Designing an antibody Fv against the PUA domain of human eIF2D

The target was the PUA domain of human eukaryotic translation initiation factor 2D: LPTFTTWPLVLEKLVGGADLMLPGLVMPPAGLPQVQKGDLCAISLVGNRAPVAIGVAAMSTAEMLTSGLKGRGFSVLHTYQ

The starting Fv, numbered sequentially along each chain, was: VH: EVQLVQSGAEVKKPGESLKISCKGSGYTFTDSWIGWVRQMPGKGLEWMGIIFVYYSQTRYSPSFQGQVTISADKSITTAYLQWSSLKASDTAMYYCARLDGESDVSDFDLWGQGTLVTVSS VL: DIVMTQTPLSSPVTLGQPASISCRSSQSLVDNDGDYDLSWLQQRPGQPPRLLIYEASNRFSGVPDRFSGSGAGTDFTLKISRVEAEDVGVYYCMQEYHLPYTFGGGTKVEIK

Predicted starting complex, target first:
Amino acid sequence: LPTFTTWPLVLEKLVGGADLMLPGLVMPPAGLPQVQKGDLCAISLVGNRAPVAIGVAAMSTAEMLTSGLKGRGFSVLHTYQ
Amino acid sequence: EVQLVQSGAEVKKPGESLKISCKGSGYTFTDSWIGWVRQMPGKGLEWMGIIFVYYSQTRYSPSFQGQVTISADKSITTAYLQWSSLKASDTAMYYCARLDGESDVSDFDLWGQGTLVTVSS
Amino acid sequence: DIVMTQTPLSSPVTLGQPASISCRSSQSLVDNDGDYDLSWLQQRPGQPPRLLIYEASNRFSGVPDRFSGSGAGTDFTLKISRVEAEDVGVYYCMQEYHLPYTFGGGTKVEIK
Repeated sequence: LPTFTTWPLVLEKLVGGADLMLPGLVMPPAGLPQVQKGDLCAISLVGNRAPVAIGVAAMSTAEMLTSGLKGRGFSVLHTYQ
Repeated sequence: EVQLVQSGAEVKKPGESLKISCKGSGYTFTDSWIGWVRQMPGKGLEWMGIIFVYYSQTRYSPSFQGQVTISADKSITTAYLQWSSLKASDTAMYYCARLDGESDVSDFDLWGQGTLVTVSS
Repeated sequence: DIVMTQTPLSSPVTLGQPASISCRSSQSLVDNDGDYDLSWLQQRPGQPPRLLIYEASNRFSGVPDRFSGSGAGTDFTLKISRVEAEDVGVYYCMQEYHLPYTFGGGTKVEIK
């Protein structure tokens, strides 16, 4: 799956039932995976390739890059506790 | 305490270079963005750009693209705003502000005290 | 770029009376989560800006309840129910919906 990255403290919010919001998305130098709204994605912590959650992209990669760092990036379907 | 502390006021001449600083303390600096805002004398606020500190990824306002350099040194929890050649029109107050990626508010909730830059011949 | 139009430019107010500040955006500020990406900042004389209201209507921590934000779509309002001497300053709306971030032109609140 296309894999996006977040912070350890954000994972605590995801486990509590929150979706992944754009401010919690790590923006790596290699760029973001290319996705469309509705695509199934994995979410991992920075520095760890193993997924900690599965979600659905709520917007495209192009939209993520032009947004004002607001709004929902992913609807979280499941977290691996 | 959580704060952003900016470097002191500067008096410069046109053509000189300048690098001003914004030091964050009391929070996880690398998990945030630092934005820079200009306020010309007697004028409103203008967003200049923002840096994602962890990877030093920058986004500039089109009005400031190529005019300034925004950077960060995460080892000393400091962001920078830099000019290679100052103009008199760069005379302004410059603020840094934090957008915290881990905060429930997710807004510019912390502002530096400002750095006054005066450029005159 | 999203243009933010703020009115009035100046709001002289008698102590204890209400003040109302309008901000209009050139396009809708509703994000895909249903939040309005509009903030209100206060800048007291000689001080940096400070966050008052985020997401159009949420008071930031430590902001007195005499400050309230409202609005939707393109039309937003900041209200001060009873102006105090410490409320003197310039108020800015700021959109965070789309880069580049943009501000309203500011509204000066002063005691008459």

All structures and binding effects described here were predicted by computation, and none were measured.

1. The first variant combined H:T30A, H:F52L and L:N32E (H: and L: mark the binder's heavy and light chains; target residues have no prefix). H:Thr30 had grazed Trp7, H:Phe52 had rested against Trp7, Val26 and Met27, and L:Asn32 had hydrogen-bonded to the backbones of Ala58 and Arg72. The combination was predicted to be deleterious, and the starting design stayed. H:Ala30 made no lasting contact, H:Leu52 reached only Trp7, and L:Glu32 formed a salt bridge with Lys37 but lay close to Glu63. Lost hydrogen bonds, thinner packing and charge repulsion may all have contributed.

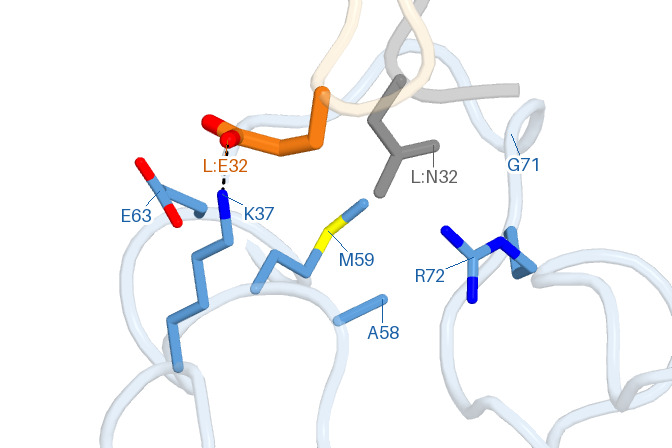
L:N32E near Lys37, Ala58, Glu63 and Arg72, with the old side chain gray, the new one orange and target residues blue. Throughout, dashed lines are the polar contacts of just the one model drawn; the text counts only contacts that most of the models share.

2. Next came H:D31Y, H:Q57N and L:E96D. H:Asp31 had touched Trp7, H:Gln57 had skimmed Met27, Pro28 and Pro29, and L:Glu96 had formed a salt bridge with Lys70. By the model, this variant was slightly more likely to bind, and it became the best design so far. H:Tyr31 covered Trp7 and Pro8, the shorter H:Asn57 hydrogen-bonded to the Met27 backbone and met Pro29, and L:Asp96 kept the salt bridge. L:Glu55 also paired with Lys70. The gain perhaps reflected several small improvements in fit.

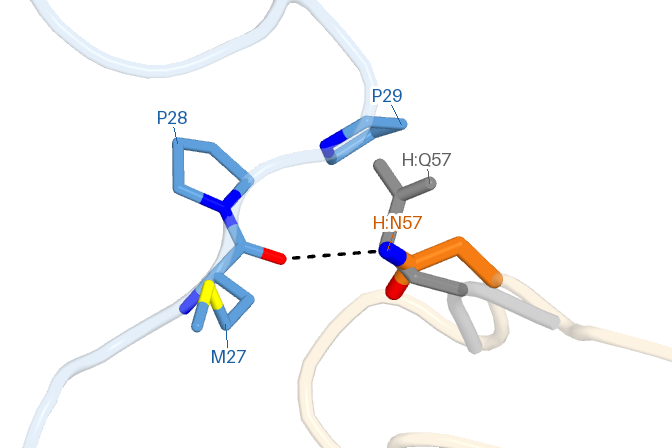
H:Q57N beside target Met27, Pro28 and Pro29.

3. H:Y31V, H:S106Y and L:D96K replaced the tyrosine on Trp7 and Pro8, a serine against Pro23 and Lys70, and the aspartate paired with Lys70. The predicted effect was neutral, and none was kept. H:Val31 touched only Trp7, H:Tyr106 added Met21, and L:Lys96 hardly met the target. Lys70 instead paired with L:Asp31, L:Asp35 and L:Asp37, which may have cushioned the charge reversal.

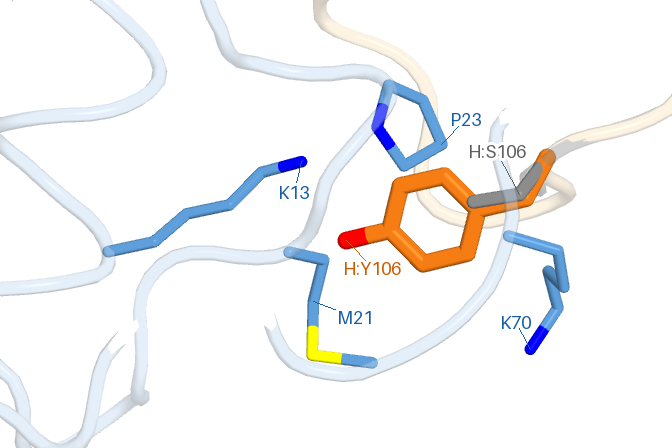
H:S106Y with target Lys13, Met21, Pro23 and Lys70.

4. The single mutation L:L99Y changed a leucine that had brushed Thr66, Ser67 and Gly68. It was predicted to be neutral and was set aside. The tyrosine also made only glancing contact, while small gains and losses appeared elsewhere. Its ring apparently found no better fit against this stretch of the target.

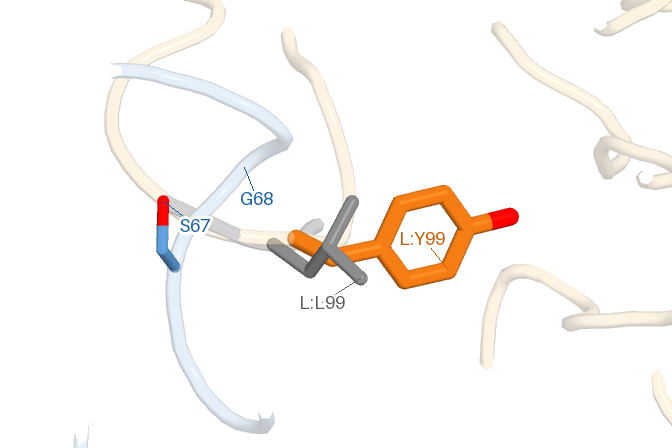
L:L99Y next to target Ser67 and Gly68.

5. H:F52V, H:S103D and L:D31I were tried together. H:Phe52 had covered Trp7, Val26 and Met27, H:Ser103 had grazed Lys13, and L:Asp31 had lain against Gly71. The model made this variant far less likely to bind, and it was dropped. It could not be placed reliably on the target, so no contacts explained the result. Valine may have been too short for the hydrophobic patch, but no mutation could be singled out.

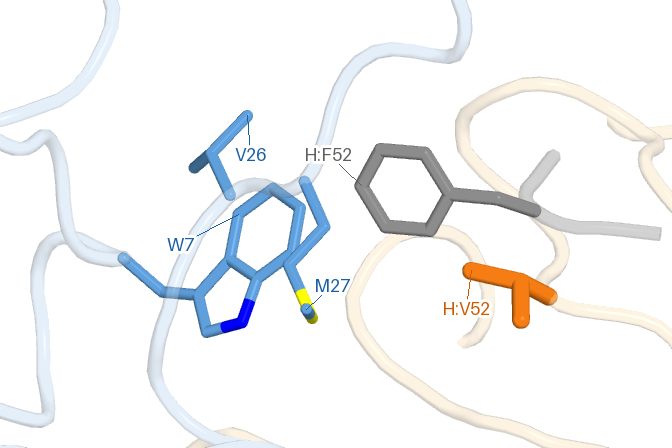
The site of H:F52V, with target Trp7, Val26 and Met27.

6. This variant carried H:D104G, L:D96E and L:H98R. H:Asp104 had formed a salt bridge with Lys13 and L:Asp96 one with Lys70, while L:His98 had skirted Thr66 through Gly68. Binding was predicted to be about equally likely, so the best design so far stood. H:Gly104 gave up its salt bridge, L:Glu96 still paired with Lys70, and L:Arg98 remained peripheral. The Lys13 bridge may have been worth little, or a new hydrogen bond from the H:Ser103 backbone may have compensated.

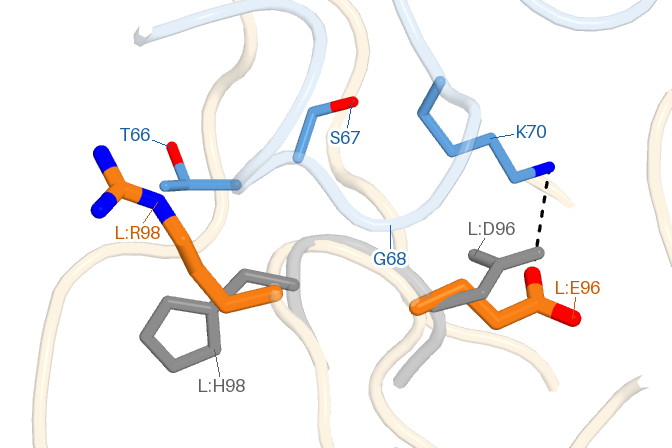
L:D96E and L:H98R with target Thr66, Ser67, Gly68 and Lys70.

7. H:I50V, H:E102T and L:N32V followed. H:Ile50 had just reached Leu69, H:Glu102 had contacted Trp7, Leu9 and Lys13, and L:Asn32 had hydrogen-bonded to the Arg72 backbone. The set was predicted to be deleterious and was discarded. H:Val50 stayed marginal, H:Thr102 kept its neighbors but lost a hydrogen bond to the Leu9 backbone, and L:Val32 merely brushed Ala58. Valine's side chain cannot hydrogen-bond, and the lost backbone contacts were a plausible cost, along with reduced packing on Trp7 and Met27 elsewhere.

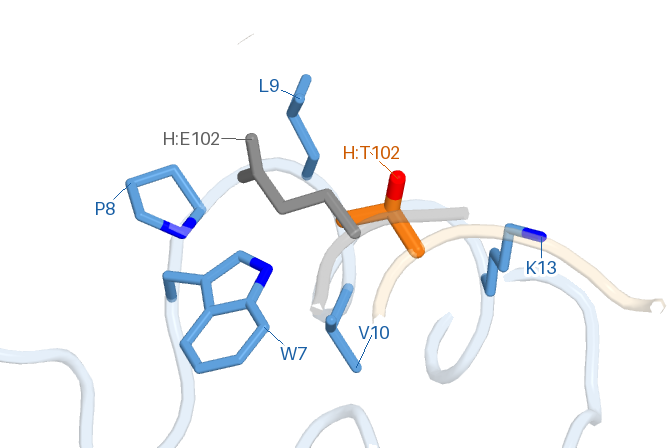
H:E102T among target Trp7, Pro8, Leu9, Val10 and Lys13.

8. The next mutations were H:W33Y, H:D104Q and L:H98R. H:Trp33 had leaned on Pro23 and Leu69, H:Asp104 had paired with Lys13, and L:His98 had skirted Thr66 through Gly68. Together they were predicted to be beneficial, and all were carried forward. H:Gln104 settled against Val10, Leu20 and Met21 and hydrogen-bonded to the backbones of Asp19 and Met21. H:Tyr33 kept only Leu69, and L:Arg98 stayed at the margin. A longer, neutral amide can donate and accept hydrogen bonds among nonpolar neighbors, which suggested a reason for the gain, although the glutamine was never tested alone.

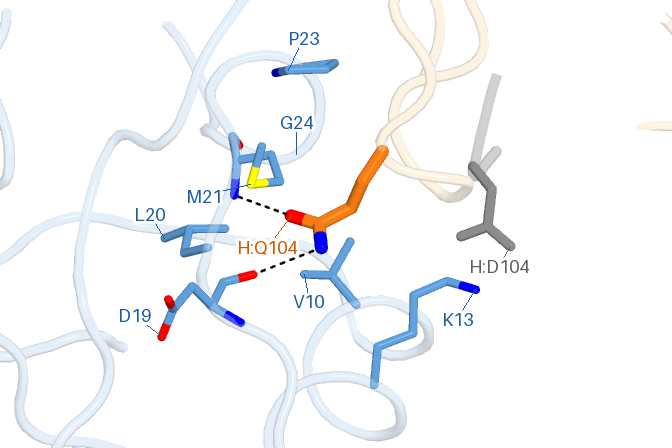
H:D104Q, with the old binder laid onto the new pose, near target Val10, Lys13, Asp19, Leu20 and Met21.

9. H:F52L, L:N32T and L:L99W replaced the phenylalanine on Trp7, Val26 and Met27, the asparagine bonded to Arg72, and the leucine brushing Thr66 through Gly68. This variant was more likely to bind, by the model, and became the best design so far. L:Trp99 lay across Thr66, Gly68 and Leu69, with a main-chain hydrogen bond to Thr66. H:Leu52 held Trp7 and Met27, and L:Thr32 shifted to Met59. The broad indole may have filled space that leucine and tyrosine had not, though the mutations shared the credit. H:F52L had also appeared in the first variant, so it was evidently tolerable in some combinations.

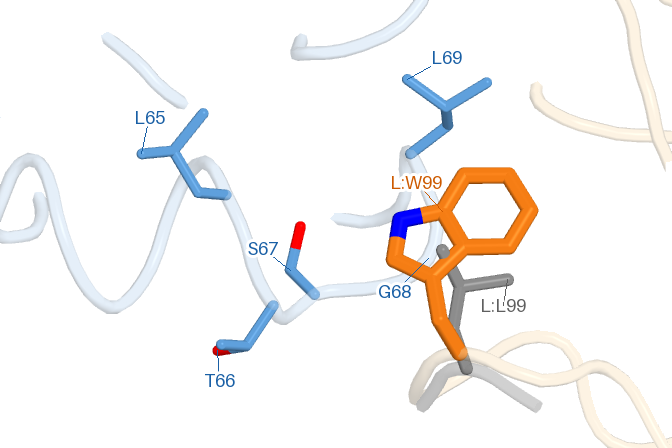
L:L99W along target Leu65 through Leu69.

10. Then came H:L52M, L:D37Q and L:Y97L. H:Leu52 had touched Trp7 and Met27, L:Asp37 had flanked Lys70, and L:Tyr97 had shared a main-chain hydrogen bond with Gly68. The prediction was neutral, and the variant was not adopted. H:Met52 kept the same partners, and L:Leu97 kept a bond that needed no particular side chain. L:Gln37 hydrogen-bonded to Lys70 while L:Glu55 lost its salt bridge there, possibly an even trade.

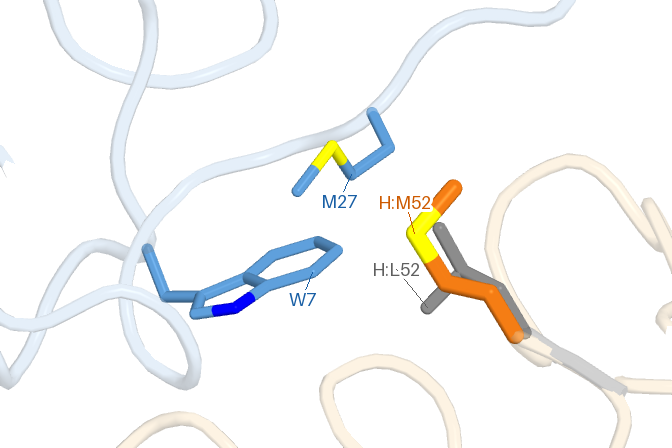
H:L52M with target Trp7 and Met27.

11. H:E102I, H:V105S and H:S106N all lay in CDR-H3. H:Glu102 had contacted Trp7 and Leu9, H:Val105 had grazed Pro23, and H:Ser106 had sat against Pro23, Leu69 and Lys70. By the model, binding was about as likely as before, and nothing was carried forward. H:Ile102 retained only packing with Leu9, H:Ser105 stayed marginal, and H:Asn106 scarcely reached Lys70. New contacts elsewhere, including H:Tyr31 with Leu9 and H:Gln104 with Gly24, may have offset these losses.

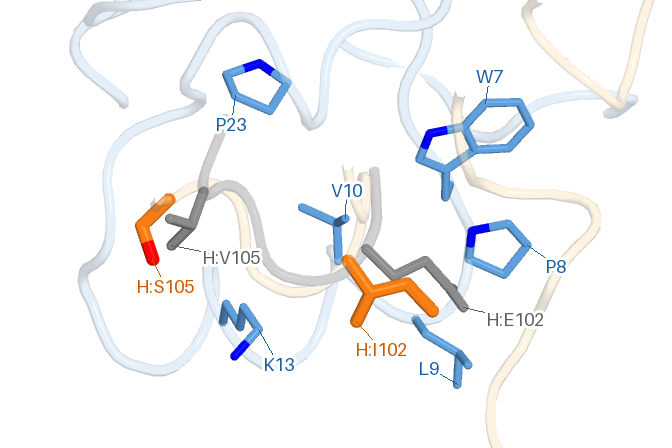
H:E102I and H:V105S near target Trp7, Leu9, Lys13 and Pro23.

12. Another variant joined H:Y31I, H:R59Y and H:D107Y. H:Tyr31 had covered Trp7 and Pro8, H:Arg59 had hydrogen-bonded to the Leu65 backbone, and H:Asp107 had formed a salt bridge with Lys70. It was predicted to be strongly deleterious and was rejected. H:Ile31 kept only Trp7, H:Tyr59 just skimmed Met27, and H:Tyr107 found no stable partner. H:Leu52 also came away from Trp7 and Met27. Because a neutral variant had accommodated H:Val31, losing the two polar anchors seemed the likelier cause.

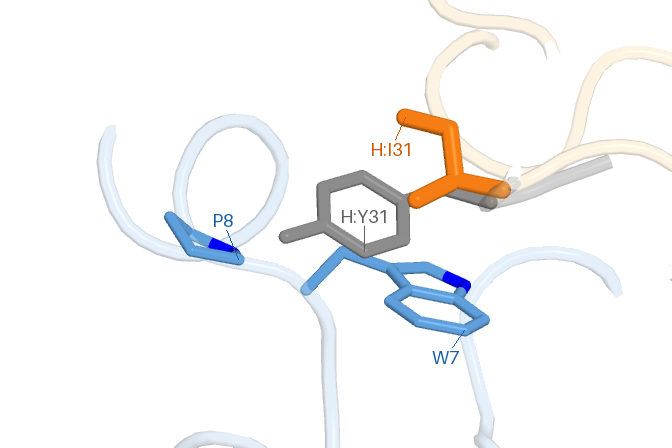
H:Y31I beside target Trp7 and Pro8.

13. H:S103Q alone changed a serine that had only grazed Lys13. It was predicted to be beneficial and entered the best design so far. H:Gln103 hydrogen-bonded to Lys13, probably because its longer side chain brought an acceptor within reach of the amine. Nearby, H:Ser106 exchanged its Leu69 contacts for a hydrogen bond to Lys70. Here the gain could be assigned to one mutation.

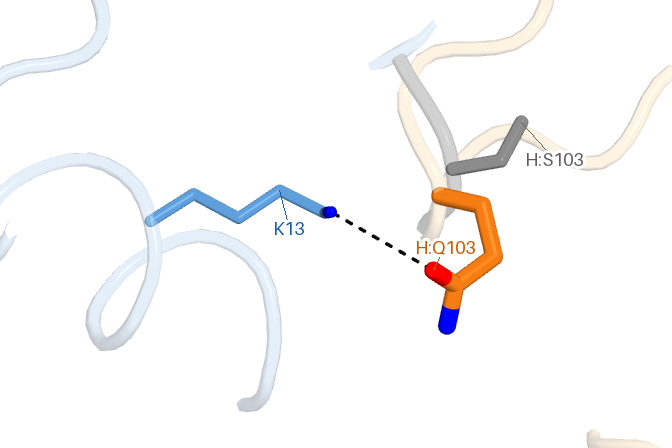
H:S103Q with target Lys13.

14. H:L52F, H:Q104G and L:W99L replaced the leucine on Trp7 and Met27, the glutamine bonded to Asp19 and Met21, and the tryptophan spanning Thr66 through Leu69. This variant was far less likely to bind, by the model, and was not kept. H:Phe52 touched only Trp7, while H:Gly104 and L:Leu99 made faint contact at most. Glycine had been tolerated in place of H:Asp104, so the drop probably reflected giving up what the glutamine and tryptophan had added, in unknown shares.

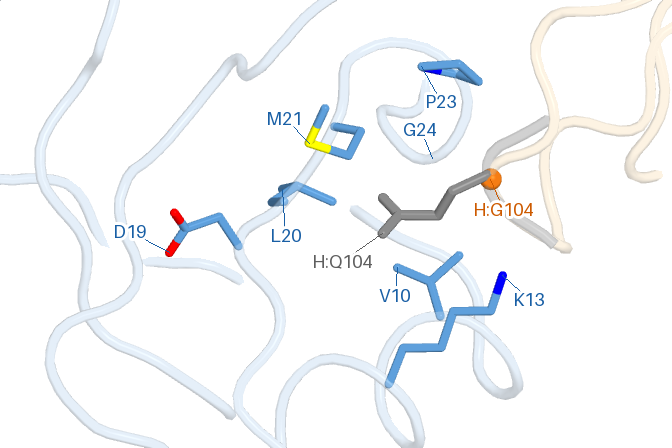
H:Q104G with target Val10, Lys13, Asp19, Met21 and Gly24.

The best design overall was variant 13, predicted to be far more likely to bind than the start. It carried H:D31Y, H:W33Y, H:F52L, H:Q57N, H:S103Q, H:D104Q, L:N32T, L:E96D, L:H98R and L:L99W.

Its sequence was: VH: EVQLVQSGAEVKKPGESLKISCKGSGYTFTYSYIGWVRQMPGKGLEWMGIILVYYSNTRYSPSFQGQVTISADKSITTAYLQWSSLKASDTAMYYCARLDGEQQVSDFDLWGQGTLVTVSS VL: DIVMTQTPLSSPVTLGQPASISCRSSQSLVDTDGDYDLSWLQQRPGQPPRLLIYEASNRFSGVPDRFSGSGAGTDFTLKISRVEAEDVGVYYCMQDYRWPYTFGGGTKVEIK

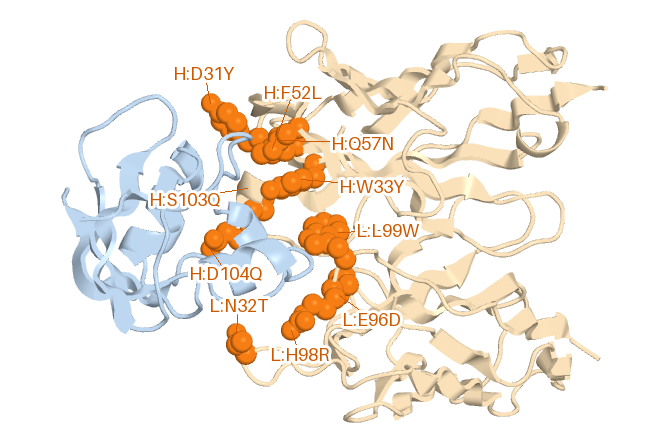
The final complex, with the target pale blue, the binder pale orange and side chains that differ from the start as orange spheres.

The predictions favored a binder that covered the target's nonpolar patches: H:Tyr31 and H:Tyr54 around Trp7, leucine or methionine at H:52 against Trp7 and Met27, H:Tyr55 by Val26, Pro28 and Pro29, and the large ring of L:Trp99 along Thr66 through Leu69. They also favored neutral amides of suitable reach, with H:Gln103 meeting Lys13, and H:Gln104 and H:Asn57 bonding to target backbone. Acidic partners surrounded Lys70 (H:Asp107, L:Glu55 and the more dispensable L:Asp96), L:Asp33 paired with Arg72, and H:Arg59 held the Leu65 backbone.

The changes to avoid, all inferred from combined mutations, were replacing H:Arg59 and H:Asp107 with tyrosine, shrinking H:Gln104 and L:Trp99, putting glutamate or valine at L:32, and possibly shortening H:52 to valine.